# Nanobody edits against the MPN domain-containing protein of an Omnitrophota bacterium

The target is an MPN domain-containing protein from unclassified Candidatus Omnitrophota, and the binder is a nanobody. The site mixes chemistries at close quarters. One helix shows acidic Glu10 and Glu13, polar Asn9 and Gln12, basic Lys14 and Lys21, and greasy Ile16, Ala17 and Leu20. Beside it lies a polar, basic loop, Asp112 to Pro116. A binder has to cover the greasy patches without stranding charges or polar groups. Structures and outcomes alike were computed from modelled interfaces; nothing here was measured.

Both chains are numbered sequentially from their first residue.

Target sequence: MITQIIIPNEIQEKIIAHCLKNYPKEACGILAGKGGQAEIIYPLINISENPELCYLIDAKEQLKVFKEIRAKSLEITAIYHSHTHTEAYPSAKDLELAFYPDSFYVIVTLADKNKPKIRAFKIIEGKIKELNIKEKETNG

Starting nanobody sequence: QVQLVETGGGLVQPGGSLRLSCTASGFTSSYRMMTWYRQAPGKQRELVAVILRSIPFTNYTDSVRGRFTISRDNTKNMVYLQMNSLKPEDTAVYYCNVSNSDSWGQGTQVTVSS

In the starting model, CDR1 and CDR2 of the nanobody covered the helix. Binder Arg32 reached Gln12 and Glu13, Ser54 hydrogen-bonded to Asn9 and Glu13, and Phe57 sat on Ala17 and Leu20. CDR3 met the loop, where binder Asp102 formed a salt bridge with target Lys115.

## 1. Arg32→Tyr / Val50→Ala / Ser54→Leu

The Arg32→Tyr / Val50→Ala / Ser54→Leu variant was predicted to bind the target far better, and it became the parent sequence. Tyr32 in CDR1 kept the hydrogen bond to Gln12 but exchanged arginine's contact with Glu13 for contacts with Ile16 and Ile118. In CDR2, Leu54 gave up serine's side-chain hydrogen bonds to Asn9 and Glu13 and instead lay against Asn9, Glu10 and Glu13, while its backbone still bonded to Glu13. Residue 50 had no steady contact before or after. An aromatic ring probably suits the greasy Ile16 and Ile118 better than a charged chain, though the three edits were not separated.

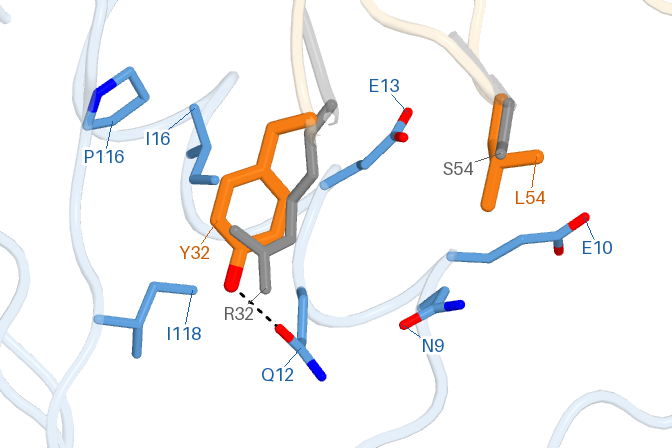
Old side chains in gray and new ones in orange for Arg32→Tyr and Ser54→Leu, with target residues including Gln12, Glu13, Ile16 and Ile118 in blue. In every panel, a dashed line is a polar contact in that particular model; the description keeps to bonds found in a majority of the models.

## 2. Leu54→Lys / Ser99→Arg

For the nanobody in complex with the target, Leu54→Lys / Ser99→Arg was predicted to be a strongly affinity-reducing change, so the parent sequence stood. Leu54 had been resting on Asn9, Glu10 and Glu13, and Ser99 in CDR3 had lain close to Asn114, Lys115 and Pro116 with only slight contact. The model could not place the variant reliably, so its new contacts are unknown. One possible reason is that Arg99 brought a positive charge close to Lys115, which is also positive.

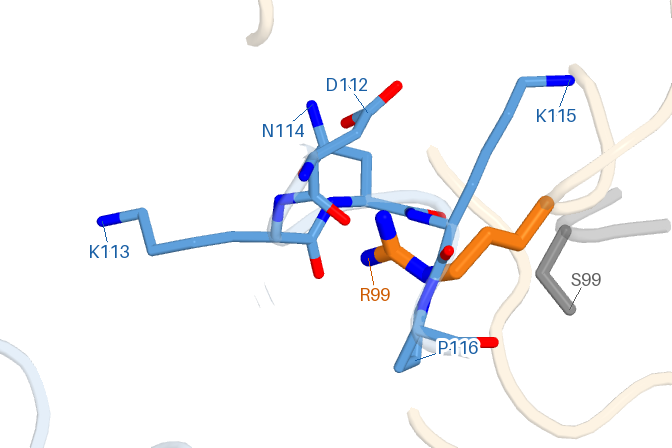
Ser99→Arg laid onto the earlier design's pose, near target residues Asn114, Lys115 and Pro116.

## 3. Ile55→Val / Phe57→Tyr

Basically, Ile55→Val / Phe57→Tyr was predicted to push binding upward, and both edits were carried forward. Both residues sit in CDR2. Val55 kept its backbone hydrogen bond to Glu13 and its contact with that residue, but lost the one with Lys14. Tyr57 stayed on Leu20 while contacts with Ala17 and Lys21 dropped out. Elsewhere, binder Met33 let go of Pro116 and Leu52 let go of Glu13. With contacts mostly lost, the modelled interface does not explain the gain.

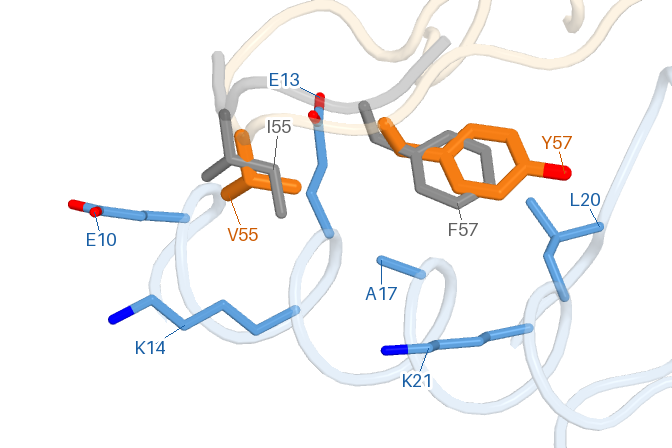
Ile55→Val and Phe57→Tyr beside target residues Glu13, Lys14, Ala17, Leu20 and Lys21.

## 4. Tyr31→Ser / Met33→Leu / Asn100→His

It seems that Tyr31→Ser / Met33→Leu / Asn100→His, when placed in the parent sequence, was favorable to predicted binding, and the three edits were kept. Residue 31 made only slight contact with Glu13 either way. Leu33 in CDR1 held methionine's contact with Asn114 and added Leu20 and Pro116. In CDR3, His100, where asparagine had made no steady contact, now lay on Lys115 and hydrogen-bonded to the backbone of Pro116. The price was Ser101's backbone bond and Asp102's salt bridge, both to Lys115. The wider reach of residues 33 and 100 may have outweighed that loss.

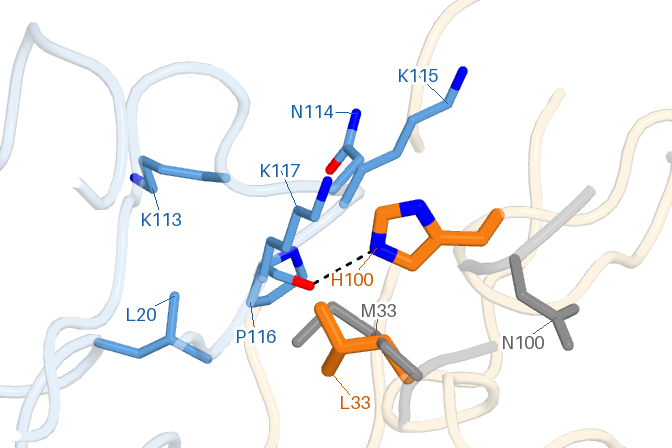
Met33→Leu and Asn100→His beside target residues Leu20, Asn114, Lys115 and Pro116.

## 5. Leu54→Arg / Ser99→Glu

The Leu54→Arg / Ser99→Glu variant was predicted to bind the target far worse and was dropped. Leu54 had been packed against Asn9 and Glu13, with its backbone bonded to Glu13; Ser99 still lay near Asn114, Lys115 and Pro116. Again no dependable placement emerged. On paper each new charge had an opposite partner nearby, Glu13 for Arg54 and Lys115 for Glu99, so simple charge matching did not predict this result. Losing leucine's greasy contact is one possible cause.

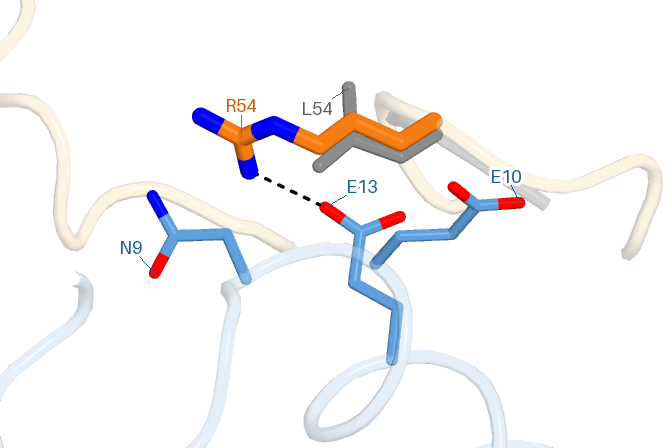
Leu54→Arg beside target residues Asn9, Glu10 and Glu13.

## 6. Ser99→Gln / Ser101→Asn

For the nanobody in complex with the target, Ser99→Gln / Ser101→Asn was predicted to be an affinity-enhancing change, and it entered the parent sequence. Gln99 now packed on Lys115, and its side chain hydrogen-bonded to the backbone of Pro116. Residue 101 had no steady contact before or after. His100 gave up Lys115 and Pro116, bonding instead to Asp112 and, backbone to backbone, to Asn114. Framework Leu47 also gained Asn114, while Leu33 lost Leu20. A longer, uncharged polar side chain at 99 plausibly suits this polar loop.

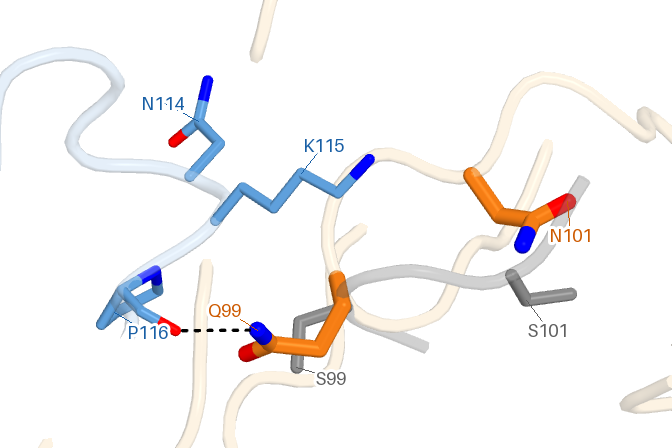
Ser99→Gln and Ser101→Asn beside target residues Asn114, Lys115 and Pro116.

## 7. Pro56→Ala / Tyr57→Ser

Basically, Pro56→Ala / Tyr57→Ser was predicted to push binding sharply downward, and the parent sequence was unchanged. Tyr57 had been covering Leu20 and Lys21, while Pro56 made slight contact with Ala17 and Lys21. The variant had no trustworthy pose to compare. Serine is too small to replace the tyrosine ring over Leu20, which may account for much of the drop, although the proline edit cannot be excluded.

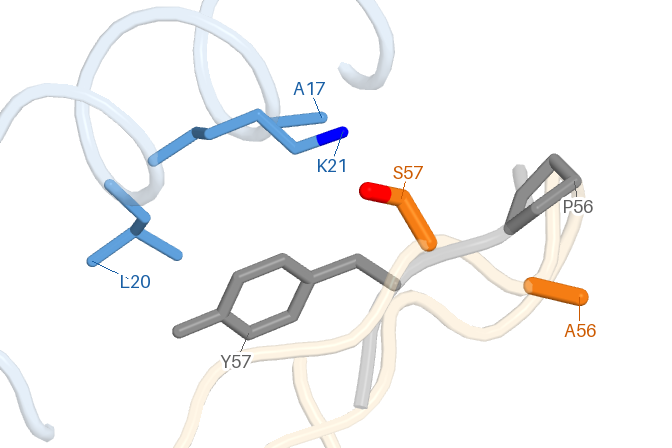
Pro56→Ala and Tyr57→Ser beside target residues Ala17, Leu20 and Lys21.

## 8. Ser29→Asn / Tyr32→Arg

It seems that Ser29→Asn / Tyr32→Arg, when placed in the parent sequence, was highly unfavorable to predicted binding, and neither edit was kept. Ser29 in CDR1 had hydrogen-bonded to Glu135; Asn29 moved to Asn9 instead. Arg32 kept the bond to Gln12, added one to Asn9 and formed a salt bridge with Glu13, but lost tyrosine's contacts with Ile16 and Ile118. His100's bonds to Asp112 and Asn114 also disappeared. The new salt bridge apparently did not repay the lost greasy contact and the disturbance elsewhere.

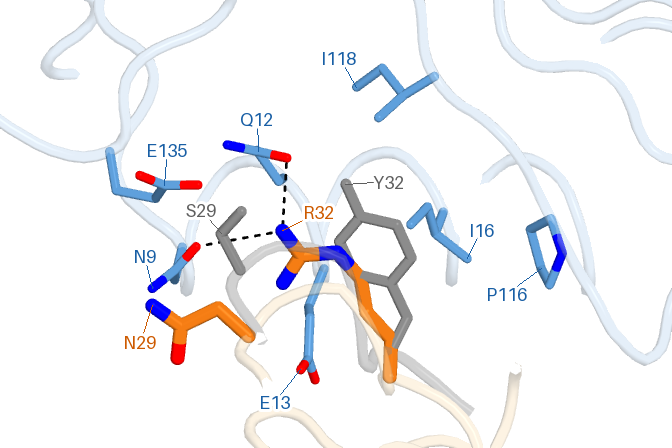
Ser29→Asn and Tyr32→Arg beside target residues Asn9, Gln12, Glu13, Ile16, Ile118 and Glu135.

## 9. Tyr32→Pro / Tyr57→Phe / Gln99→Ser

The Tyr32→Pro / Tyr57→Phe / Gln99→Ser variant was predicted to bind the target far worse and was not adopted. Pro32 still touched Glu13 and Ile16 but lost Gln12 and Ile118. Phe57 held Leu20 and Lys21 and even added Ala17. Ser99 lost glutamine's bond to Pro116 and kept only slight contact with the loop. His100 returned to Lys115 and Pro116, and Asp102 regained its salt bridge with Lys115, without rescuing the design. Proline has no side-chain group to hydrogen-bond with Gln12, a likely part of the loss.

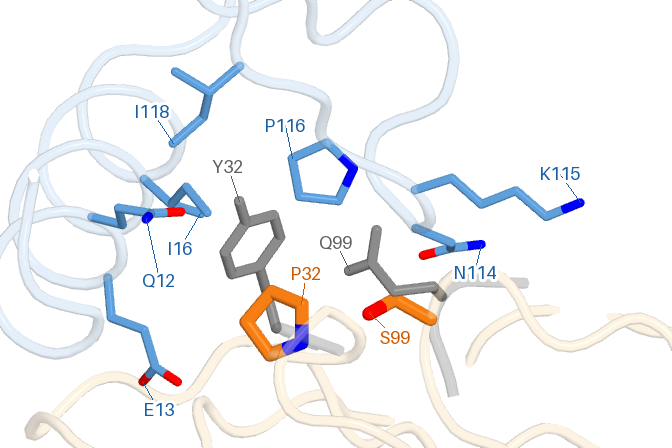
Tyr32→Pro and Gln99→Ser beside target residues Gln12, Ile16, Asn114, Lys115, Pro116 and Ile118.

## 10. Tyr32→Asn / Leu33→Asp / Tyr57→Lys

For the nanobody in complex with the target, Tyr32→Asn / Leu33→Asp / Tyr57→Lys was predicted to be a strongly affinity-reducing change, leaving the parent sequence as it was. It replaced Tyr32 on Gln12, Glu13, Ile16 and Ile118, Leu33 on Asn114 and Pro116, and Tyr57 on Leu20 and Lys21. No reliable pose showed what followed. Putting polar or charged groups at three packed positions probably cost greasy contact, and Lys57 would also sit near the like-charged Lys21.

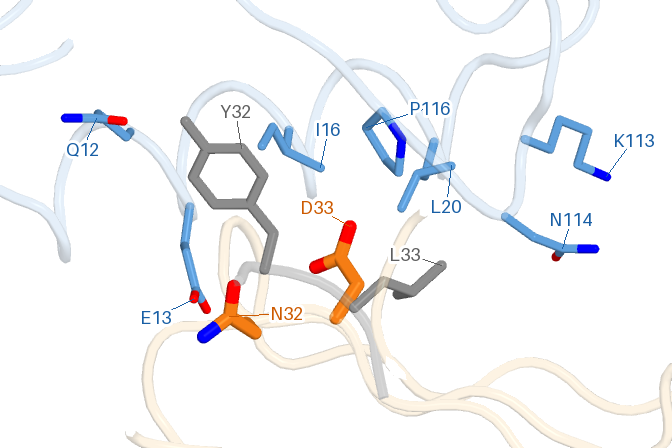
Tyr32→Asn and Leu33→Asp laid onto the earlier design's pose, near target residues Gln12, Ile16, Asn114 and Pro116.

## 11. Ser29→Gly / Tyr32→Lys / Asn59→Phe

Basically, Ser29→Gly / Tyr32→Lys / Asn59→Phe was predicted to push binding far downward, so the edits were discarded. Gly29 lost the hydrogen bond to Glu135 and only grazed Asn9. Lys32 retained the bond to Gln12 and contacts with Glu13 and Ile16, but not Ile118. Residue 59 had no steady contact in either model. His100 again lost Asp112 and Asn114. Glycine has no side chain to reach Glu135, and lysine lacks tyrosine's ring; either could have contributed.

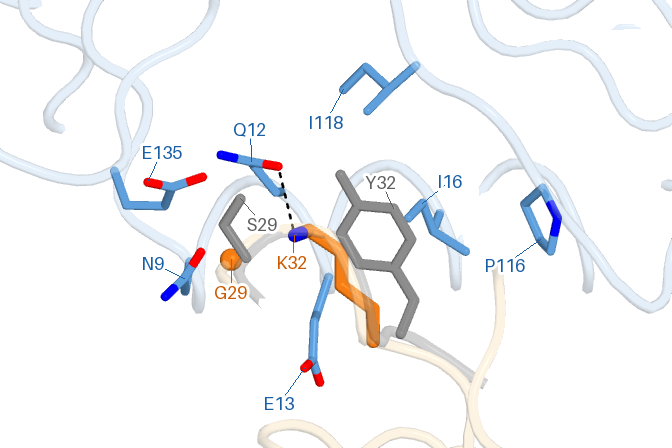
Ser29→Gly and Tyr32→Lys beside target residues Asn9, Gln12, Glu13, Ile16, Ile118 and Glu135.

## 12. Leu33→Gly / Leu52→Met / Gln99→Ser

It seems that Leu33→Gly / Leu52→Met / Gln99→Ser, when placed in the parent sequence, was highly unfavorable to predicted binding, and the parent sequence remained. Leu33 had covered Asn114 and Pro116, CDR2 Leu52 had covered Glu13, Ile16 and Ala17, and Gln99 had held Lys115 and Pro116. The variant's pose was too uncertain to read. Glycine leaves nothing to fill leucine's place at 33, a plausible contributor, but the effect of methionine cannot be separated out.

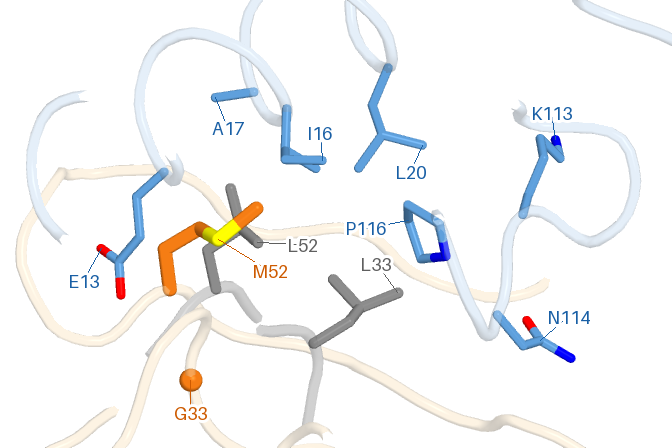
Leu33→Gly and Leu52→Met beside target residues Glu13, Ile16, Ala17, Asn114 and Pro116.

## 13. Tyr32→Leu / Gln99→Leu

The Tyr32→Leu / Gln99→Leu variant was predicted to bind the target far worse and went no further. The parent's Tyr32 combined a hydrogen bond to Gln12 with contacts on Ile16 and Ile118; its Gln99 bonded to the backbone of Pro116. The model gave no firm placement for the replacements. Leucine is greasy but cannot hydrogen-bond through its side chain, so both positions would have lost their polar link, which may explain the fall.

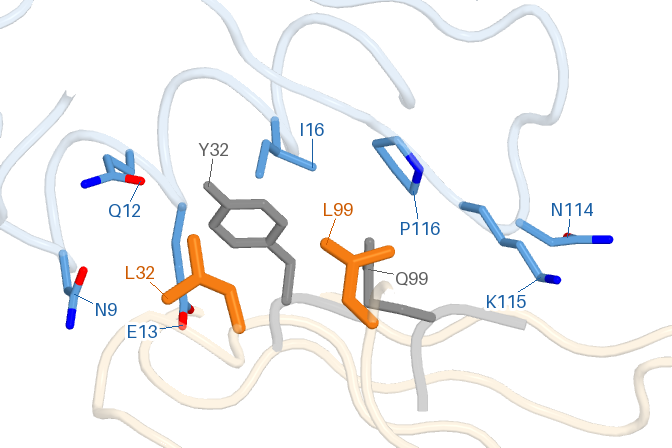
Tyr32→Leu and Gln99→Leu beside target residues Gln12, Ile16, Lys115 and Pro116.

## 14. Leu33→Ala / Tyr57→Phe / Gln99→Asn

For the nanobody in complex with the target, Leu33→Ala / Tyr57→Phe / Gln99→Asn was predicted to be a strongly affinity-reducing change, and none of it was retained. Leu33 had packed on Asn114 and Pro116, Tyr57 on Leu20 and Lys21, and Gln99 on Lys115. No settled pose was available. Alanine and asparagine are shorter versions of what they replaced, so reduced reach toward the loop is a reasonable guess.

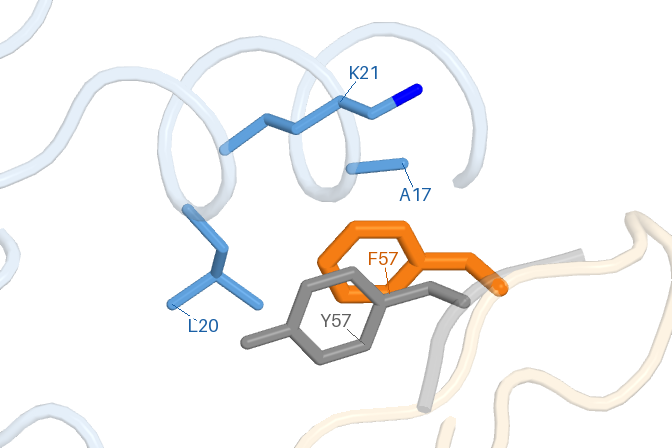
Tyr57→Phe beside target residues Ala17, Leu20 and Lys21.

## 15. Leu54→Tyr / Tyr57→Val / Gln99→Asp

Basically, Leu54→Tyr / Tyr57→Val / Gln99→Asp was predicted to push binding steeply downward, and the parent sequence held. Leu54 had been lying on Asn9 and Glu13, Tyr57 on Leu20 and Lys21, and Gln99 on Lys115 and Pro116. The variant's contacts could not be modelled with confidence. Valine is smaller than tyrosine and has no ring to cover Leu20, one possible weakness among three simultaneous edits.

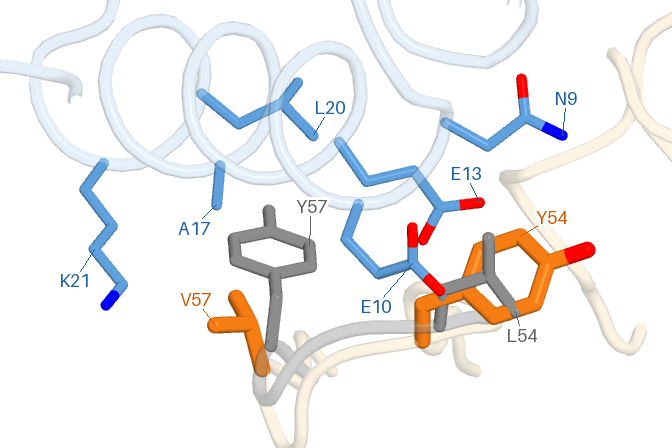
Leu54→Tyr and Tyr57→Val laid onto the earlier design's pose, near target residues Asn9, Glu13, Leu20 and Lys21.

## 16. Tyr32→Phe / Tyr57→Trp

It seems that Tyr32→Phe / Tyr57→Trp, when placed in the parent sequence, was highly unfavorable to predicted binding, and it was set aside. Phe32 kept every packing contact of tyrosine, on Gln12, Glu13, Ile16 and Ile118, but lost the hydrogen bond to Gln12. Trp57 stayed on Leu20, gained Ala17 and lost Lys21. Tyr37's bond to Asn114 and His100's bonds to Asp112 and Asn114 vanished too. The missing hydroxyl on residue 32 probably mattered, but the tryptophan may share the blame.

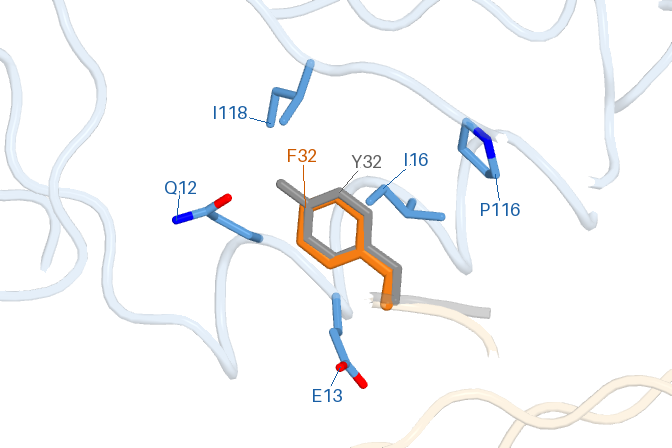
Tyr32→Phe beside target residues Gln12, Glu13, Ile16, Pro116 and Ile118.

## The best design and what this target wants

The best design was the parent sequence left by design 6, combining the edits of designs 1, 3, 4 and 6. It was predicted to bind far better than the starting nanobody.

Final nanobody sequence: QVQLVETGGGLVQPGGSLRLSCTASGFTSSSYLMTWYRQAPGKQRELVAAILRLVPYTNYTDSVRGRFTISRDNTKNMVYLQMNSLKPEDTAVYYCNVQHNDSWGQGTQVTVSS

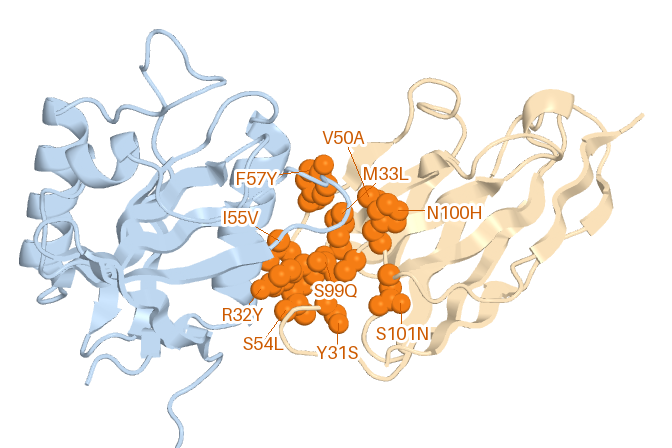
The whole final complex, with the target in pale blue, the nanobody in pale orange and the side chains that differ from the start as orange spheres.

The predictions favored a binder that is greasy or aromatic over the helix and polar but uncharged at position 99 beside the loop. Every design carried at least two edits, so these lessons belong to combinations rather than proven single effects.

Position 32 favored tyrosine, which pairs a ring for Ile16 and Ile118 with a hydrogen bond to Gln12. Designs with arginine, lysine, asparagine, proline, leucine or phenylalanine there all fell far behind. Position 57 also favored tyrosine, over Leu20 and Lys21; phenylalanine, tryptophan, valine, serine and lysine each appeared in losing combinations.

Leucine was favored at 54, against Asn9 and Glu13, and at 33, against Asn114 and Pro116. The predictions advise against lysine, arginine or tyrosine at 54, and against glycine, alanine or aspartate at 33. Leu52, on Glu13, Ile16 and Ala17, looks worth keeping, though its one replacement was never tested alone.

At 99, glutamine was favored for reaching Lys115 and the backbone of Pro116. Charged, greasy or shorter replacements all came in designs that lost ground. Ser29, bonded to Glu135, and His100, bonded to Asp112 and Asn114, appear useful, but the evidence is thinner. Above all, the predictions warn against trading a well-packed side chain for a new charge, even when an opposite charge lies close by.